# Reading a minibinder interface on mouse cornifelin

The target is mouse cornifelin, a small, cysteine-rich protein.

Target sequence: MSYPVTSQPQCANTCYQTQLSDWHTGLTDCCNDMPVCLCGTFAPLCLACRISDDFGECCCAPYLPGGLHSLRTGMRERYHIQGSVGHDWAALTFCLPCALCQMARELKIRE

Its binding site combines loops with helical surfaces rich in aromatic and sulfur-containing side chains. Facing it is a three-helix minibinder of 90 residues.

Starting design: SMKEEMRAFMLVEMIAMIEVQEEIIEERKKEGDEEDAEELEDILEFVRELKKELKSKVSAKALKEFSFEKKKVRKEYYDYADRSIDKLLN

A model of the two together, with the target as the first chain:
């Protein structure tokens, strides 16, 4: 669906024309990558730290209030992935392992 | 195999956590802030789809086999989930 816009916007016009992509994997595709799934299930903070570090943030960011939410939203913005802050919150709140594993898989794919 | 059993266990644990949250959201919706009811319904639809999709990835045998673990997760997770959902309301 969404692709990066190659031209530079001059103002807010990009918000009318920008195409966004989807995550490469589904939120529930956790066990498509078993090592990631094990880590997300049994050591979610360790996986969060690895994700944060791979994204270019401090490994401690997930321990800060709102840190994981900011990381997920930031990842969507960097890669132009469609969604909302509300959906980011919902994914992290209702299935933390699902959300962390999806983020980890996305970083692997985008490398 | 051990890999398949571990996969099933992890999926059942996720399902149990989601079912707890579904129950809490349903209760909040029934307690009836009309202003928030539409937003809560949207959240509930997301949670129900997540549950349905996860259940499709695990066998009925595995759901039965890990039923005690599912009950344990639900018992231990409720208070955390309830507080987390309260924070949605600010």
């Amino acid at each position: 669906m969404s692709y990066p816009v190659t031209s530079q916007p001059q103002c807010a016009n990009t918000c009318y024309q920008t195409q966004l992509s989807d995550w490469h994997t589904g939120l529930t595709d956790c066990c498509n990558d078993m090592p990631v799934c094990l880590c997300g299930t049994f050591a979610p903070l360790c996986l969060a730290c690895r994700i944060s570090d791979d994204f270019g943030e401090c490994c401690c960011a997930p321990y800060l209030p709102g840190g994981l939410h900011s990381l997920r939203t930031g990842m969507r913005e960097r890669y132009h992935i469609q969604g909302s802050v509300g959906h980011d919150w919902a994914a992290l709140t209702f299935c933390l392992p699902c959300a962390l594993c999806q983020m980890a898989r996305e970083l692997k794919i985008r490398e | 195999s051990m890999k398949e059993e571990m996969r099933a266990f992890m999926l059942v644990e996720m399902i149990a956590m989601i079912e707890v949250q579904e129950e809490i959201i349903e209760e909040r919706k029934k307690e009836g802030d009309e202003e928030d009811a539409e937003e809560l319904e949207d959240i509930l639809e997301f949670v129900r789809e997540l549950k349905k999709e996860l259940k499709s990835k695990v066998s009925a045998k595995a759901l039965k086999e890990f039923s005690f673990e599912k009950k344990k997760v639900r018992k231990e997770y409720y208070d955390y989930a309830d507080r987390s959902i309260d924070k949605l309301l600010n």

At the start, binder helix 1 runs from target Met34, Leu38 and Phe42 toward Phe94. Helix 2 spans target Phe94 and the Leu27–Asp29 loop, and helix 3 touches target Trp89. Nothing here is measured in an assay; every structure and every effect on binding is a model's prediction. Each trial mutates the working design, the best so far, and is compared with it.

## 1. Arg7Ala

Problem: Does Arg7Ala reduce the binder's predicted hold on the target?

Solution: No, the hold is about the same, and the working design stays. In helix 1, arginine lies against target Cys31; alanine keeps that contact and adds Met34. The long, charged side chain seems to contribute little in this pose.

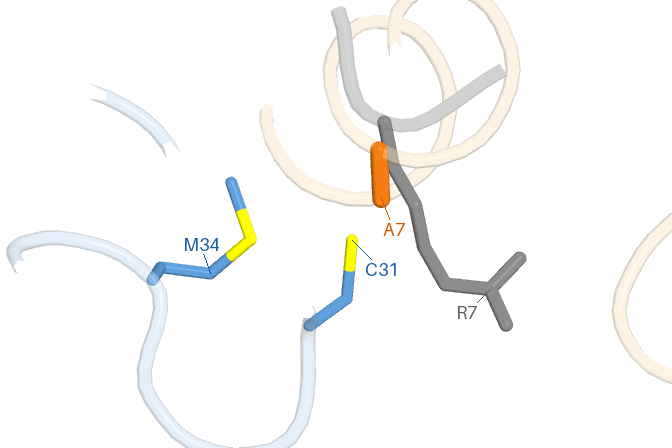
Arg7Ala beside target Cys31 and Met34, with the old side chain gray, the new one orange and target residues blue. Only one of the repeated predictions is pictured each time, with dashes for its possible hydrogen bonds; only those that persist from model to model count as bonds in the text.

## 2. Met6Trp+Leu54Gln

Problem: Does Met6Trp+Leu54Gln improve predicted recognition of the target?

Solution: No, recognition is roughly unchanged, and neither mutation is kept. Binder Met6 touches target Leu38 and Phe42, while binder Leu54, in helix 2, meets target Thr28. Neither the bulky tryptophan nor the polar glutamine can be placed reliably, so contacts cannot explain the tie.

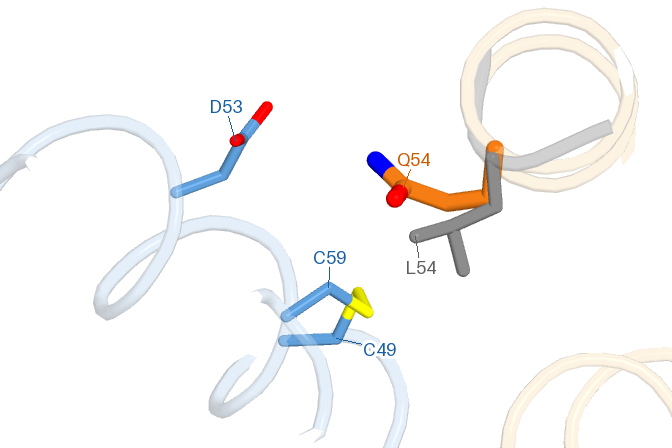
Leu54Gln with target Cys49, Asp53 and Cys59, the old binder overlaid on the new pose.

## 3. Phe46Met+Lys57Ser

Problem: Is it fair to say that Phe46Met+Lys57Ser outperforms the working design in predicted binding?

Solution: No, it underperforms and is dropped. Helix 2 gives up a ring lying against target Ala90, Ala91 and Phe94, and a lysine that touches target Thr28 and forms a salt bridge with Asp29. The new pose is uncertain, and neither mutation can be blamed alone.

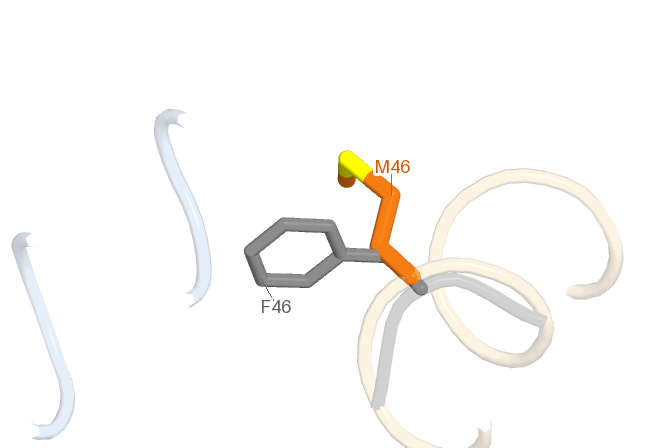
Phe46Met, the old binder overlaid on the new pose, with no target residue near enough to draw.

## 4. Arg7Trp+Leu50Phe

Problem: Is the Arg7Trp+Leu50Phe variant predicted to bind less well than the working design?

Solution: Yes, less well, so we set it aside. The original arginine touches target Cys31 and the leucine touches target Leu27. Two large rings may be hard to fit along this loop, but the model offers no dependable arrangement to confirm that.

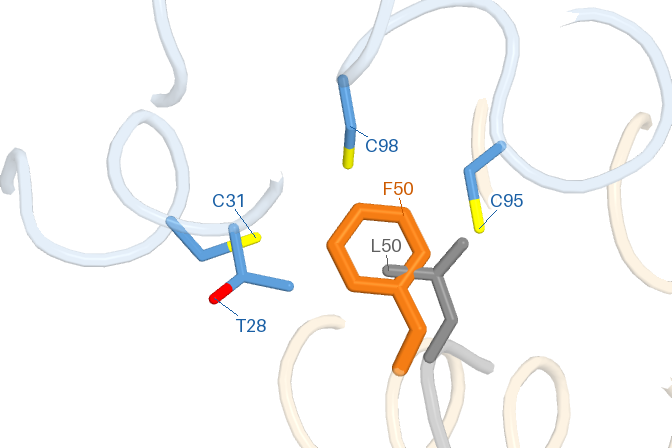
Leu50Phe with target Thr28, Cys31, Cys95 and Cys98, the old binder overlaid on the new pose.

## 5. Lys3Ile

Problem: Is Lys3Ile likely to strengthen binding in the model?

Solution: No, it is predicted to weaken it, and lysine stays. Near the start of helix 1, lysine rests against target Met34. A shorter, branched isoleucine might reach that methionine less easily, although its placement is uncertain.

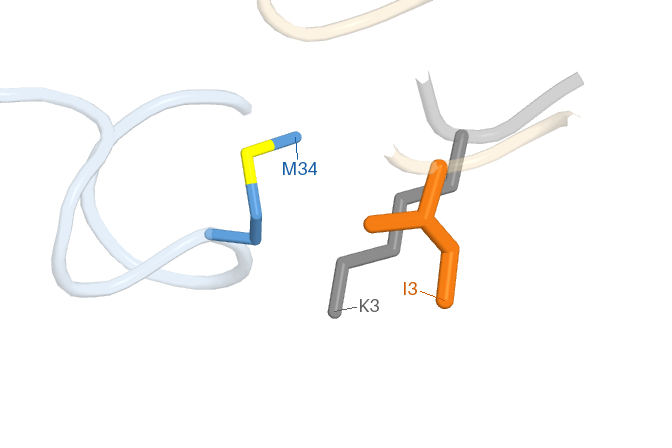
Lys3Ile beside target Met34.

## 6. Gln21Leu+Lys57Met

Problem: May I ask whether Gln21Leu+Lys57Met reduces the predicted hold?

Solution: No, the hold becomes firmer, and both mutations enter the working design. Binder Gln21 touches target Phe94 and hydrogen-bonds to its backbone; leucine gives up that bond and nestles against Trp89 and Phe94. Binder Met57 keeps the contact with target Thr28 but loses the salt bridge to Asp29.

The pose shifts, adding hydrogen bonds from binder Arg7 to target Asn32 and from binder Asp42 to target His87. Leucine plausibly suits its aromatic neighbours, but this trial cannot divide the credit.

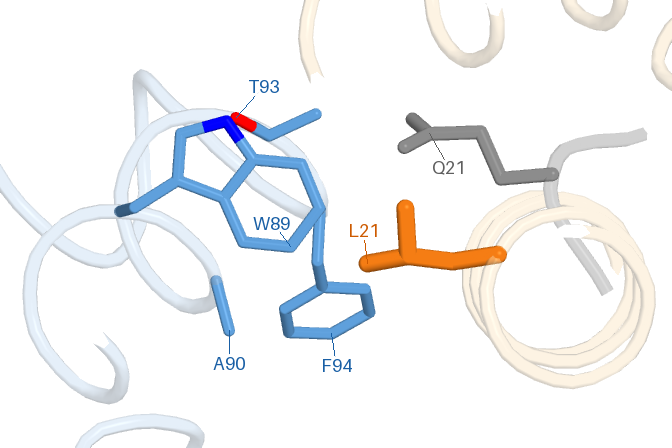
Gln21Leu among target Trp89, Ala90, Thr93 and Phe94.

## 7. Ser84Arg

Problem: Does Ser84Arg confer better predicted recognition?

Solution: No, recognition worsens greatly, and serine stays. From helix 3, this serine sits against target Trp89 and hydrogen-bonds to both Trp89 and Thr93. The much longer arginine may disrupt that close fit, though the model cannot settle on its position.

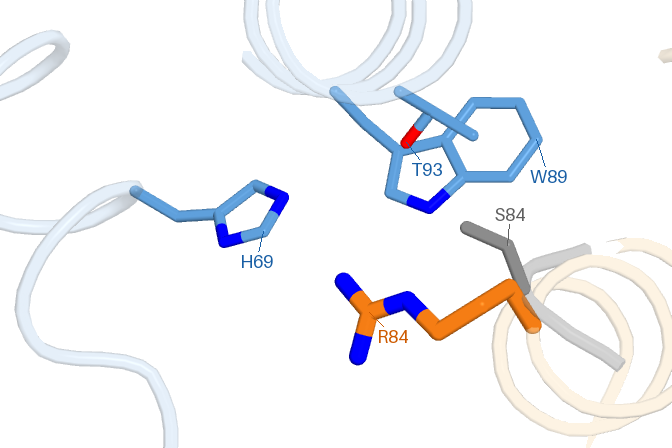
Ser84Arg with target His69, Trp89 and Thr93.

## 8. Glu13Arg

Problem: Can we say that Glu13Arg outperforms the working design in predicted binding?

Solution: Yes, it does, and it is carried forward. Neither side chain at this helix 1 position makes a lasting target contact, although binder Met2 now reaches target Met34. Reversing the charge could act indirectly; local contacts do not explain the gain.

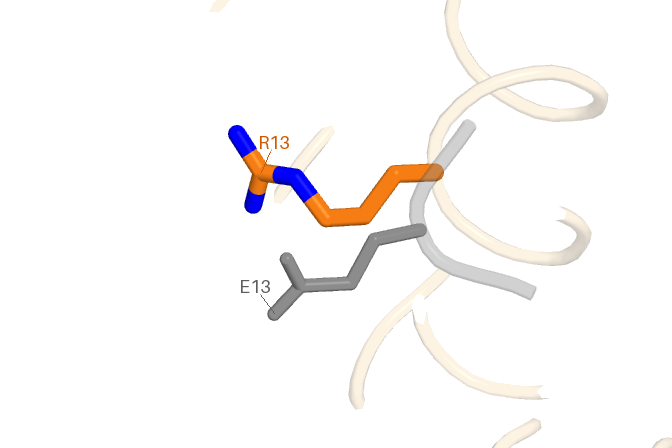
Glu13Arg, the old binder overlaid on the new pose, with no target residue near enough to draw.

## 9. Ser84Arg

Problem: With binder Arg13 in place, is the Ser84Arg variant predicted to bind less well than the working design?

Solution: Yes, less well, and it is not kept. Arginine retains serine's contact with target Trp89 and adds a hydrogen bond to Thr93. However, the binder shifts: the middle of helix 1 gains contacts with target Thr28 and Cys31, while its first turns lose contacts with Met34 and Leu38. Those losses may outweigh the gains.

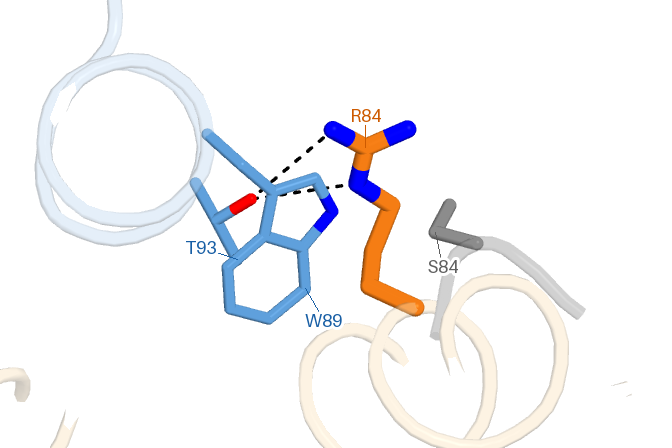
Ser84Arg beside target Trp89 and Thr93.

## 10. Met2Arg+Arg7Asn

Problem: Is Met2Arg+Arg7Asn expected to strengthen binding?

Solution: No, predicted binding weakens sharply, and both are dropped. The first mutation puts a charge where methionine meets target Met34. The second shortens a residue that hydrogen-bonds to target Asn32 and the Cys31 backbone. Either could be costly, and the resulting pose is unresolved.

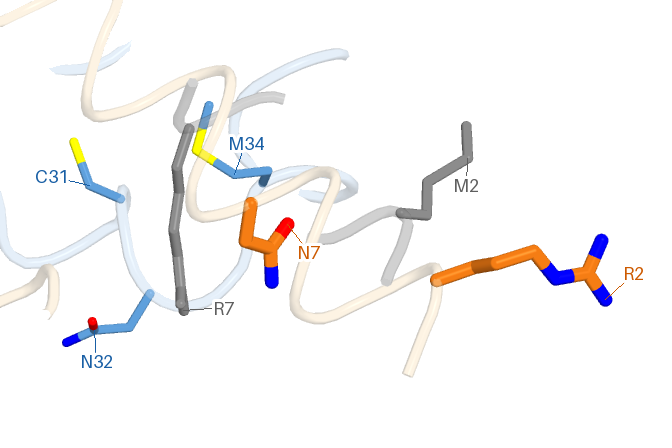
Met2Arg+Arg7Asn with target Cys31, Asn32 and Met34.

## 11. Met2Phe+Val47Trp

Problem: Does Met2Phe+Val47Trp loosen the modelled hold on the target?

Solution: Yes, the hold is much reduced, so the working design stands. Binder Met2 touches target Met34, and binder Val47, in helix 2, fits against target Ala90 and Phe94. Tryptophan may overfill valine's space, but neither new ring is reliably located or tested alone.

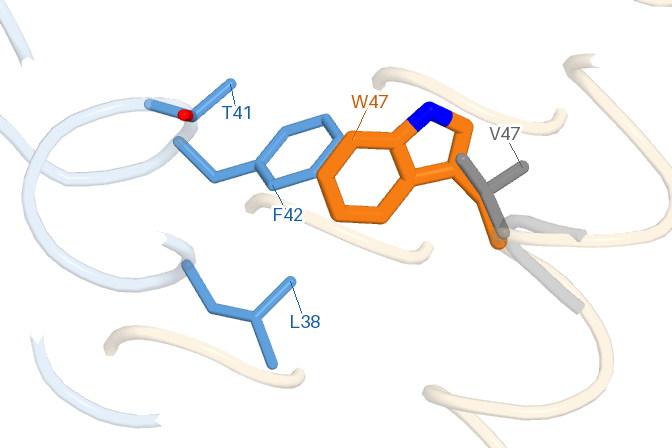
Val47Trp with target Leu38, Thr41 and Phe42, the old binder overlaid on the new pose.

## 12. Leu21Gln

Problem: Does Leu21Gln improve predicted recognition?

Solution: No, recognition worsens, and leucine stays. Leucine lies against target Phe94, whereas glutamine touches Trp89 and Ala90 and hydrogen-bonds to the Ala90 backbone. Helix 1 also trades contacts with target Met34 and Leu38 for others with Cys31 and Cys98. This reversal isolates binder position 21, suggesting that nonpolar packing is worth more there than a hydrogen bond.

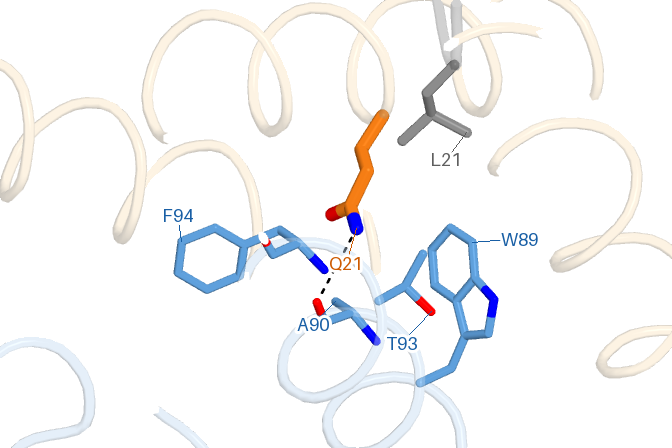
Leu21Gln among target Trp89, Ala90, Thr93 and Phe94.

## 13. Met14Val+Ile43Trp

Problem: Is it fair to say that Met14Val+Ile43Trp outperforms the working design in computed binding?

Solution: No, it falls far short and is set aside. Binder Met14 covers target Phe94 and Cys95, and binder Ile43 meets target Gly86 and Trp89. Valine may leave a gap, or tryptophan may crowd the target helix; the pose is too uncertain to tell.

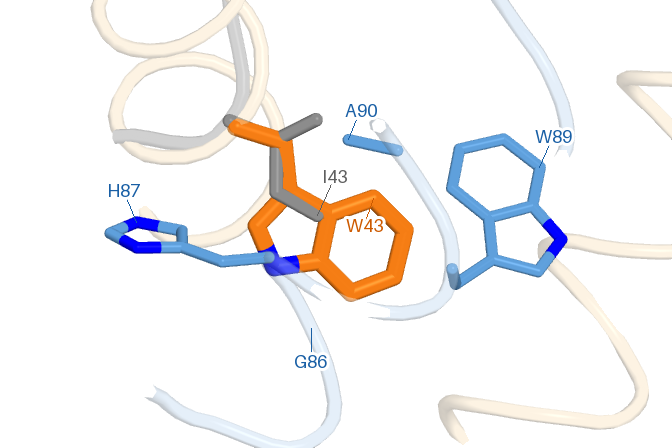
Ile43Trp with target Gly86, His87, Trp89 and Ala90.

## 14. Arg7Gln+Tyr77Ala

Problem: Is the Arg7Gln+Tyr77Ala variant predicted to bind less well than the working design?

Solution: Yes, far less well, and neither mutation is kept. Glutamine may not reproduce arginine's hydrogen bonds to target Cys31 and Asn32, while alanine removes a helix 3 ring that rests on target Thr93. With no trustworthy pose, both explanations remain open.

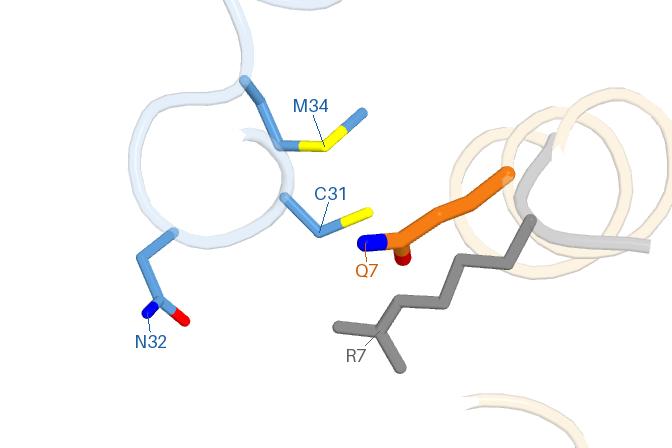
Arg7Gln with target Cys31, Asn32 and Met34.

## 15. Arg7Tyr

Problem: Is Arg7Tyr likely to strengthen binding in the model?

Solution: Yes, predicted binding strengthens, and tyrosine joins the working design. It gives up arginine's hydrogen bond to target Asn32, but bonds to the backbone of both Thr28 and Cys31 and lies against Thr28, Cys30 and Cys31. Binder Lys3 now bonds to target Asn32. Tyrosine probably suits this loop because it offers a flat packing surface together with a hydroxyl for exposed backbone.

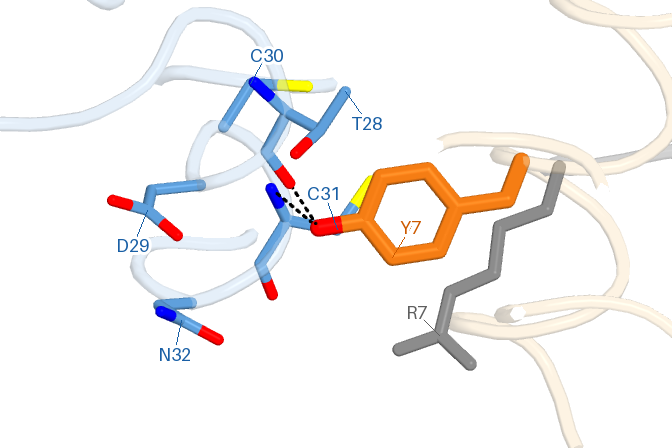
Arg7Tyr beside target Thr28, Asp29, Cys30, Cys31 and Asn32.

## 16. Ser84Arg

Problem: With binder Tyr7 in place, does Ser84Arg reduce the predicted hold?

Solution: No, the hold is about the same, and serine stays. Arginine keeps the contact with target Trp89 and hydrogen-bonds to His69, while binder Met17 gains a contact with target Thr93. The cost of this mutation apparently depends on the rest of the binder, and added contacts need not bring a gain.

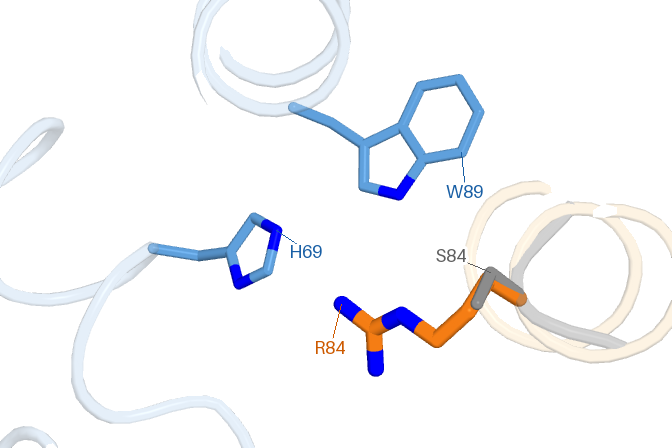
Ser84Arg beside target His69 and Trp89.

## 17. Asp42Tyr

Problem: Does Asp42Tyr confer better predicted recognition?

Solution: No, recognition is essentially unaffected, and aspartate stays. From helix 2, aspartate hydrogen-bonds to target His87. Tyrosine does too, while also leaning on that histidine and bonding to the target's own Ser84. Contacts lost elsewhere, with target Gly86, Trp89 and Pro97, may offset these additions.

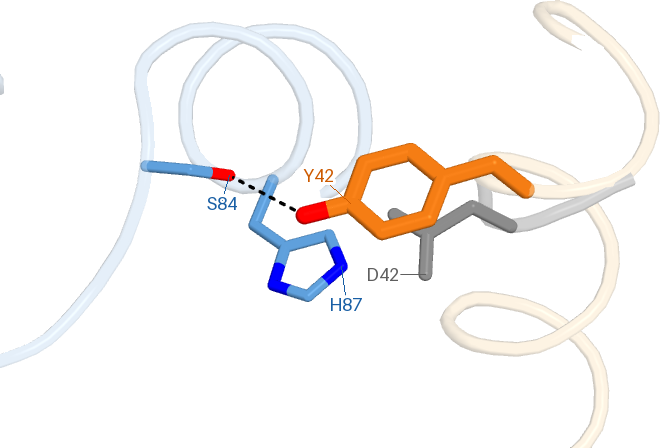
Asp42Tyr beside target Ser84 and His87.

## 18. Leu21Gln+Met57Lys

Problem: Can we say that Leu21Gln+Met57Lys outperforms the working design in predicted binding?

Solution: No, it underperforms by a wide margin and is dropped. Glutamine and lysine still touch target Phe94 and Thr28, respectively, and add hydrogen bonds to their backbones; the salt bridge to target Asp29 also returns. Yet the pose shifts, binder Lys3 and Met6 lose target Cys31, and the bond to target Asn32 disappears. The polar pair seems to favor a poorer overall fit.

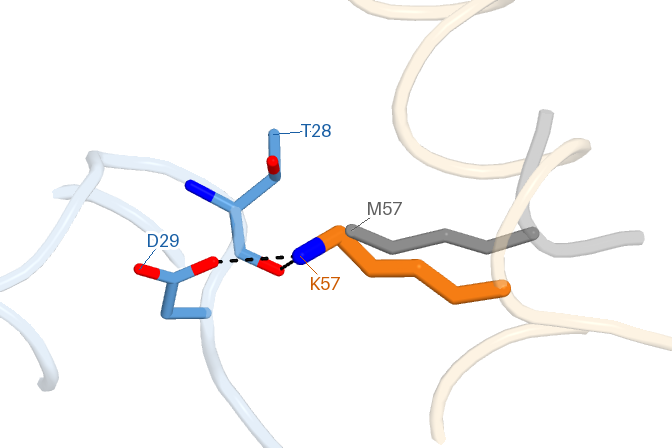
Met57Lys beside target Thr28 and Asp29.

## What cornifelin wants from a binder

The best design is that of trial 15, carrying Arg7Tyr+Glu13Arg+Gln21Leu+Lys57Met. It is predicted to bind far better than the start, and its interface is modelled with confidence.

Final sequence: SMKEEMYAFMLVRMIAMIEVLEEIIEERKKEGDEEDAEELEDILEFVRELKKELKSMVSAKALKEFSFEKKKVRKEYYDYADRSIDKLLN

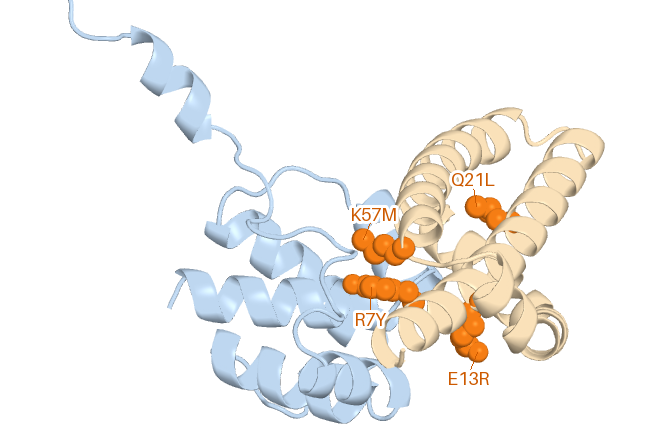
The whole final complex, target pale blue and binder pale orange, with side chains that differ from the start as orange spheres.

The predictions favor a largely nonpolar face. Binder Met14, Met17, Ile18, Leu21 and Val47 surround target Phe94, while binder Ile43, Ser84, Ile85 and Leu88 meet target Trp89. Binder Met2, Lys3 and Met6 cover target Met34, and binder Phe46 lies over target His87, Ala90 and Ala91. Along target Leu27 and Thr28 run binder Leu50, Leu54 and Met57.

Single mutations support tyrosine at binder position 7, to pack against the target loop and bond to its backbone, and leucine over glutamine at 21. They also support lysine over isoleucine at 3 and, for unclear reasons, arginine over glutamate at 13. Methionine at 57 is favored only in company with Leu21, since it is never tested alone.

The predictions discourage arginine at binder position 84, which is neutral at best. More tentatively, because the evidence comes from paired mutations, they discourage tryptophan at 43 or 47 and shorter polar residues at 7. Across the site, they favor added hydrogen bonds only where the surrounding packing is preserved.